Scientist: A tryptophan sits on a strand in the middle of this site, on a lipoyl-binding domain-containing protein from Nitzschia inconspicua. Facing it is a helical minibinder of 84 residues.

The target sequence is: MATSTVAKRCFRMICPSRHVWIEMISKSSTHRWVQIGLTERGIEDIGDVSSIQSFIHPGQCITRGQEIVKIHFEGHAITAADELYHTVWETFEGQLAVVSPVSGTVLEQQNEIESDLQEEEEIDSDTVLAALMITGDEWKQTCRETQLVNEQQYQILIQNMTRGKFAEQ

The starting binder is: RRRRRRRRSSRERRREFYALIRRILRALRENNISSALEALREIIALVKESDDEDARRLFAVAYKILRFILEAYLDDDDDDDDDQ

In silico complex, binder last:
Amino acid sequence: MATSTVAKRCFRMICPSRHVWIEMISKSSTHRWVQIGLTERGIEDIGDVSSIQSFIHPGQCITRGQEIVKIHFEGHAITAADELYHTVWETFEGQLAVVSPVSGTVLEQQNEIESDLQEEEEIDSDTVLAALMITGDEWKQTCRETQLVNEQQYQILIQNMTRGKFAEQ
Amino acid sequence: RRRRRRRRSSRERRREFYALIRRILRALRENNISSALEALREIIALVKESDDEDARRLFAVAYKILRFILEAYLDDDDDDDDDQ
Repeated sequence: MATSTVAKRCFRMICPSRHVWIEMISKSSTHRWVQIGLTERGIEDIGDVSSIQSFIHPGQCITRGQEIVKIHFEGHAITAADELYHTVWETFEGQLAVVSPVSGTVLEQQNEIESDLQEEEEIDSDTVLAALMITGDEWKQTCRETQLVNEQQYQILIQNMTRGKFAEQ
Repeated sequence: RRRRRRRRSSRERRREFYALIRRILRALRENNISSALEALREIIALVKESDDEDARRLFAVAYKILRFILEAYLDDDDDDDDDQ
């Protein structure tokens, strides 16, 4: 069984507070081709996506911490049942700012999506929200610096979090 | 008067550009340099349809991708940058 070693995800790092992953998918002697997306937990937190707004352009140089995509969503909270215990729905509008954990040059961004366009509005943990070309030094710094954890550490962190009320914030 | 075949809109151009970039990435994963360069040639043709700021940005990306391809697949210098 020759499981492909492409995209082993051994290089996927996660920002646990924002539920954002970054993964190196190819490298050269001086640069790394990386992708950024949301973890499965991050997608579960945002409910139904109504639109995706992009703030970056191909070729743009961005800095670490810069907002790259804003996801607008509708969350649903089940309020108290009515007099016969029927579920009562309450819809929240929310937004999630996705920021880049690295500095680099934008290669690709998620196309802007409006929910009324139908077609593909599915976002999952494999959806690439942005792709960047970064230097090898930037990748090493990101892997060493702070706040990013590997996938195993991430699972431990999310298990320890309170089963938070996503709709609060 | 010209038909609607005048240049693609900026949004439509970007969608095609991203599709070509994904073709390049797929070709690189398959170690198929020929296909990667073919997709890059299509990117260059797409960029030639525009002569504004957007075209400059797309050209800069195409150039970085060309350099990346050359460094990754033609320069077989095993410079393992992640020693850890």

How do the two meet?

Colleague: Every structure and outcome here is a computed prediction, untested by experiment. The binder uses its first and third helices. Its Ile21, Leu25, Ile65 and Phe68 gather around that tryptophan, the target's Trp33, while a second group of binder residues, including Phe17, Leu58 and Val61, rests against the target's Pro58.

Scientist: What happens with arginine 22 to lysine, in the binder's first helix?

Colleague: Computed binding goes down. Arg22 forms a salt bridge with the target's Glu108, and with lysine the binder has no reliable placement. The positive charge is retained, so the contact probably depends on arginine's longer reach or its broad, hydrogen-bonding guanidinium group. The starting design remains the running best.

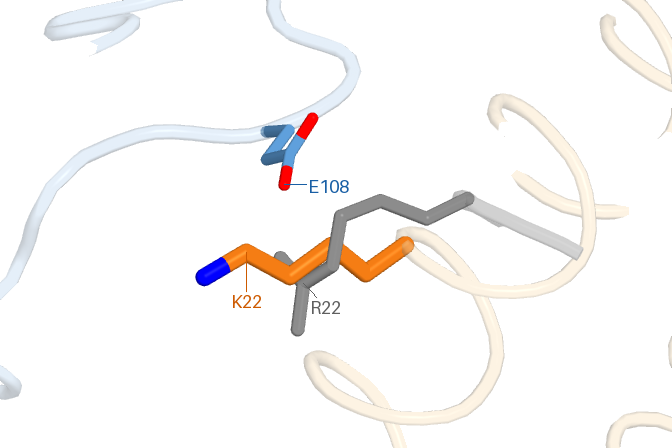
Arginine 22 to lysine beside the target's Glu108, with the old side chain in gray, the new one in orange and target residues in blue. Here and below, any dashes link polar atoms that lie close in one sampled model; only those that persist from model to model count as bonds in the text.

Scientist: And arginine 11 to histidine, earlier in that helix?

Colleague: The modelled interaction gets weaker, so Arg11 stays. It only grazes the target's Glu112 and Leu117, yet the histidine variant cannot be positioned with confidence. Such light contacts hardly explain the loss, although removing a positive charge near a glutamate may contribute.

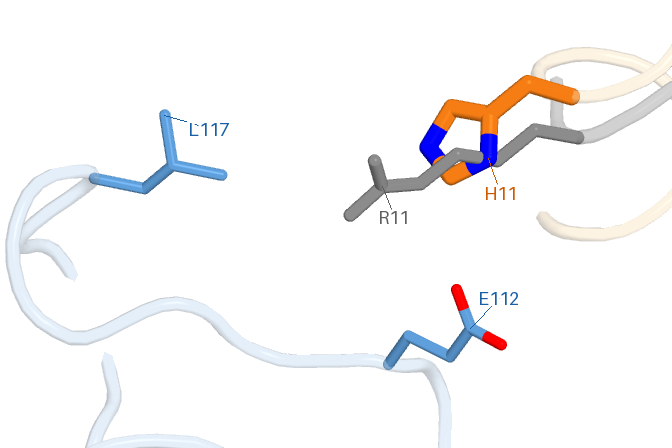
Arginine 11 to histidine, with the variant laid onto the earlier pose near the target's Glu112 and Leu117.

Scientist: Over in the third helix, how does arginine 57 to tyrosine fare?

Colleague: Computed binding drops sharply, and the change is discarded. The binder's Arg57 lies against the target's His57, in a loop. With tyrosine, no dependable arrangement of the complex emerges. A rigid, neutral ring may be unable to follow that loop as a flexible, charged chain can.

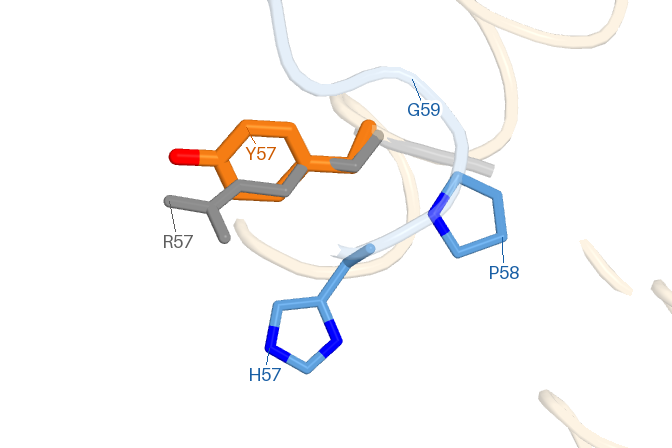
Arginine 57 to tyrosine, shown with the target's His57, Pro58 and Gly59.

Scientist: What about isoleucine 65 to leucine, in the same helix?

Colleague: The modelled interaction is about the same. Either side chain sits against the target's Trp33, though with leucine the binder's Val61 loses its contact with the target's Leu107. The position seems to tolerate a differently branched hydrocarbon of equal size. The running best keeps isoleucine.

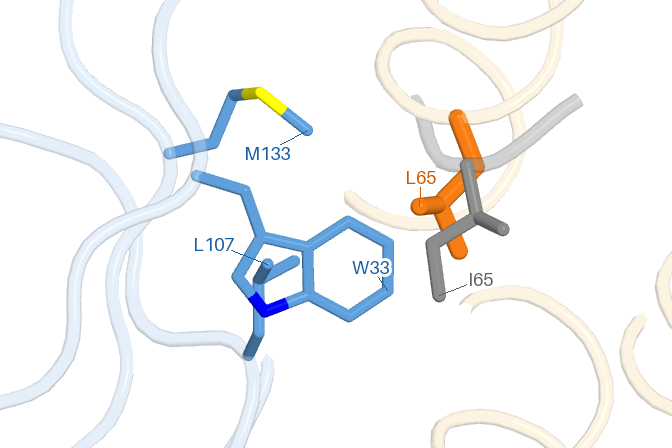
Isoleucine 65 to leucine, with the target's Trp33, Leu107 and Met133.

Scientist: One turn back along the helix, the next step is valine 61 to isoleucine. What does it do?

Colleague: It makes the modelled interaction much weaker. Val61 nestles against the target's Pro58 and Leu107, whereas the isoleucine variant finds no convincing fit. Isoleucine is also hydrophobic and branched, just one carbon larger, which suggests there is little spare room. Valine stays.

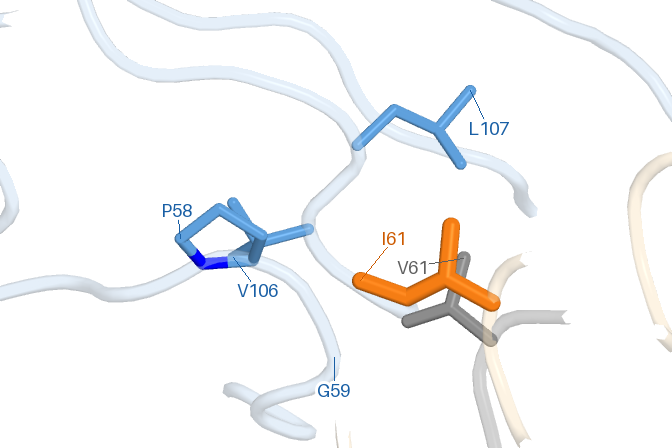
Valine 61 to isoleucine, alongside the target's Pro58, Gly59, Val106 and Leu107.

Scientist: How about glutamate 71 to glutamine, farther along the third helix?

Colleague: Computed binding holds roughly level. Glu71 hydrogen-bonds to the target's Ser28 and Thr30, and glutamine keeps only the Thr30 bond. Hydroxyl groups can pair with a neutral amide as well as a carboxylate, so the charge appears dispensable. With nothing gained, glutamate remains.

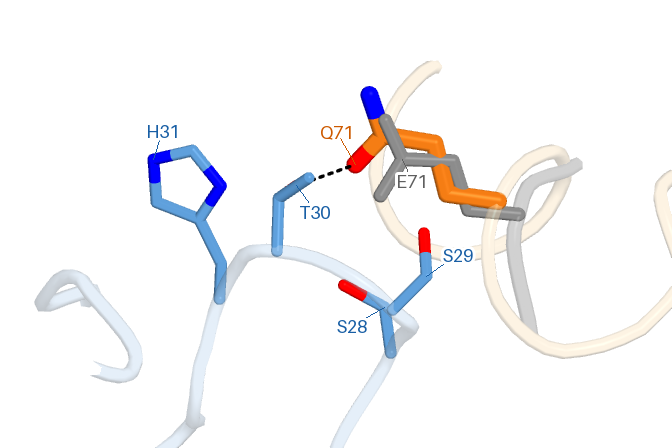
Glutamate 71 to glutamine, near the target's Ser28, Ser29, Thr30 and His31.

Scientist: Back in the first helix, what comes of tyrosine 18 to arginine?

Colleague: Computed binding goes up a great deal, and this becomes the running best. Tyr18 lies against the target's Pro58, Glu108 and Gln109, and hydrogen-bonds to Gln109. Arginine rests against the target's Asn111 instead. That exchange alone does not explain so large a gain, but a long, positive side chain plausibly suits this polar stretch, with the acidic Glu108 nearby.

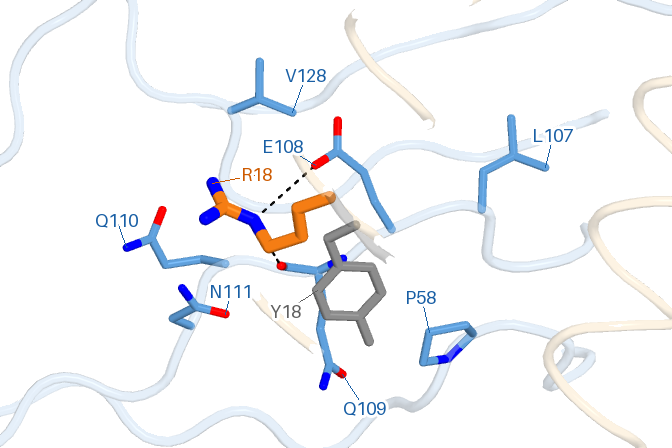
Tyrosine 18 to arginine, with target residues including Pro58, Glu108, Gln109, Gln110 and Asn111.

Scientist: With Arg18 carried forward, what does aspartate 75 to glutamate do in the third helix?

Colleague: It leaves the modelled interaction essentially unchanged. Aspartate only brushes the target's Ser29, while the longer glutamate hydrogen-bonds to it. A salt bridge also appears between the binder's Arg15 and the target's Glu121. Competition from water may make these additions worth little, and the change is not kept.

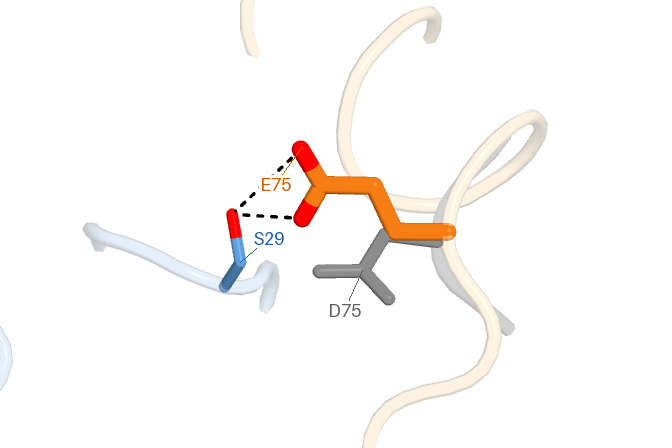
Aspartate 75 to glutamate, next to the target's Ser29.

Scientist: And arginine 29 to tyrosine, in the first helix?

Colleague: The modelled interaction is weaker than in the running best. The binder's Arg29 leans on the target's Ile25, but tyrosine makes no lasting contact with the target. Arginine's flexible chain can probably settle on that strand in a way the ring cannot, and it is retained.

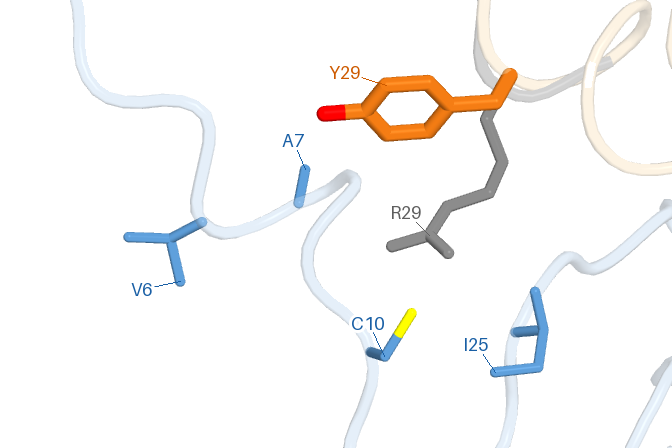
Arginine 29 to tyrosine, with the target's Val6, Ala7, Cys10 and Ile25.

Scientist: What follows from aspartate 80 to methionine, at the acidic end of the third helix?

Colleague: Computed binding hardly moves. The binder shifts on the target, but neither residue holds a contact with it, so the hydrophobic methionine apparently finds nothing to bury itself against. The running best is unaltered.

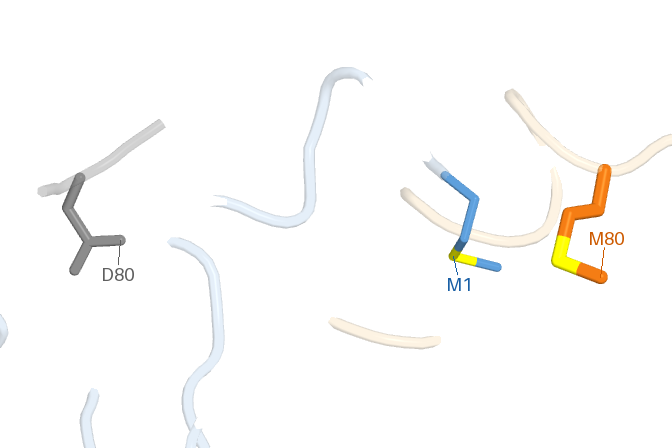
Aspartate 80 to methionine, with the old binder laid onto the new pose and the target's Met1 drawn.

Scientist: The next step returns to an earlier position, with isoleucine 65 to threonine. What is the result?

Colleague: The modelled interaction gets far weaker, so isoleucine stays. In the running best, Ile65 presses against the target's Trp33 and Leu107. Threonine scarcely reaches either, and the binder moves. Since leucine is tolerated here and the smaller, polar threonine is not, hydrophobic bulk seems to be what counts.

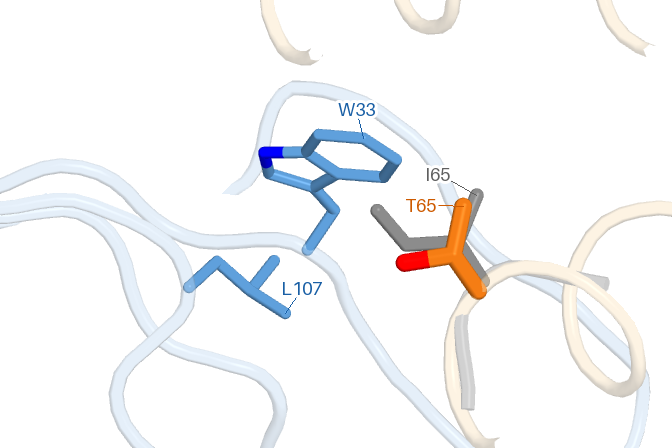
Isoleucine 65 to threonine, facing the target's Trp33 and Leu107.

Scientist: How does arginine 18 to leucine turn out?

Colleague: Computed binding falls steeply. Arg18 contacts the target's Asn111, and with leucine the binder's placement becomes uncertain. Of the three residues seen here, only leucine has a side chain that cannot hydrogen-bond, and only arginine is charged. That fits a preference for polar reach and positive charge, and Arg18 is kept.

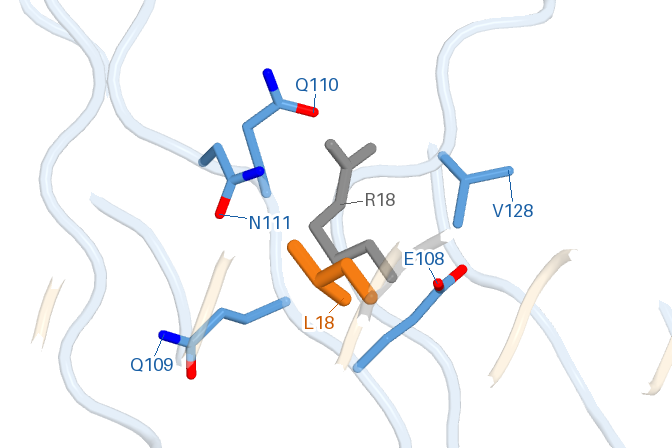
Arginine 18 to leucine, with the target's Glu108, Gln109, Gln110, Asn111 and Val128.

Scientist: What about aspartate 82 to serine, in the binder's tail?

Colleague: There is no appreciable difference in computed binding. Neither side chain engages the target steadily, so losing one charge from this very acidic tail probably matters little to the interface. The change is not carried forward.

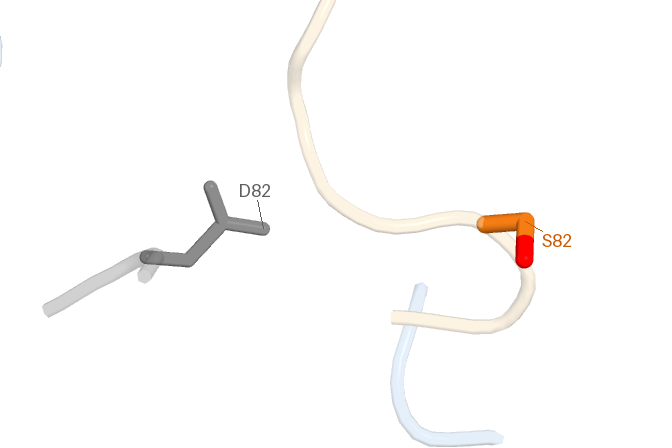
Aspartate 82 to serine, with the old binder laid onto the new pose and no target residue close enough to draw.

Scientist: And isoleucine 21 to arginine, in the first helix?

Colleague: That gives a much weaker modelled interaction. Ile21 sits against the target's Trp33 and Glu108, and the arginine variant has no trustworthy bound arrangement. Even with a glutamate nearby, a long, charged side chain likely disrupts the close nonpolar fit around the tryptophan. Isoleucine remains.

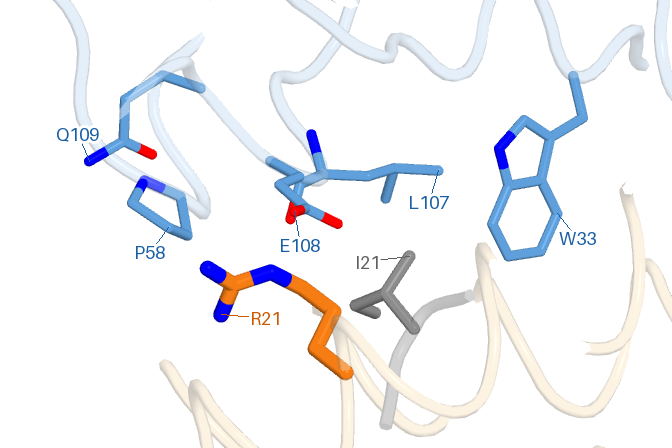
Isoleucine 21 to arginine, among the target's Trp33, Pro58, Leu107, Glu108 and Gln109.

Scientist: One turn along, what does leucine 25 to alanine do?

Colleague: Computed binding goes up, making this the running best. The binder's Leu25 touches the target's Ile25 and Trp33, and alanine keeps only Trp33. Its neighbors gain, however: the binder's Leu28 now meets the target's Ser26, and the binder's Arg29 forms a salt bridge with the target's Glu23 and a hydrogen bond with its Gln35. The smaller side chain may let this part of the helix settle closer to the strands.

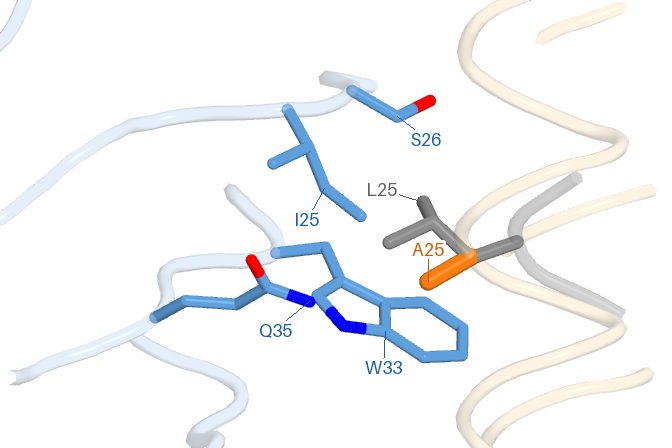
Leucine 25 to alanine, with the target's Ile25, Ser26, Trp33 and Gln35.

Scientist: Which design is best overall?

Colleague: The one combining tyrosine 18 to arginine with leucine 25 to alanine. Its modelled interaction is far stronger than the starting design's, and its interface is predicted with confidence.

Its sequence is: RRRRRRRRSSRERRREFRALIRRIARALRENNISSALEALREIIALVKESDDEDARRLFAVAYKILRFILEAYLDDDDDDDDDQ

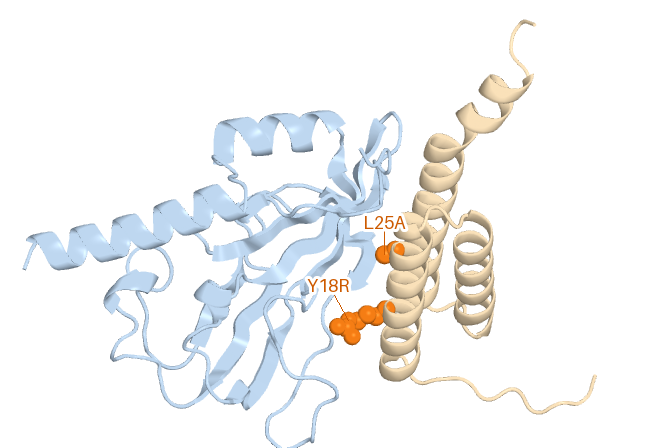
The whole final complex, with the target in pale blue, the binder in pale orange and the changed side chains, Arg18 and Ala25, as orange spheres.

Scientist: So what does this target want from a binder?

Colleague: The predictions favor a snug hydrophobic surface over the target's Trp33 and Leu107: isoleucine at binder position 21, valine at 61, isoleucine or leucine at 65, and a small alanine at 25. The binder's Phe68 also covers Trp33 and its surroundings, and its Phe17 and Leu58 meet the target's Pro58, though no step tests those three.

Around that core, they favor arginines. In the final complex, the binder's Arg18 and Arg22 both form salt bridges with the target's Glu108. Arg18 also hydrogen-bonds to the target's Gln110 and the backbone of Gln109, and Arg22 to the backbone of the target's Val128. The binder's Arg29 pairs with the target's Glu23, and its Arg57 with the target's His57.

The changes at binder positions 71, 75, 80 and 82 make little computed difference. The predictions argue against extra bulk at 61, a small polar residue at 65, a long charged one at 21, and replacing the arginines at 11, 18, 22, 29 or 57, even with lysine in the case of Arg22.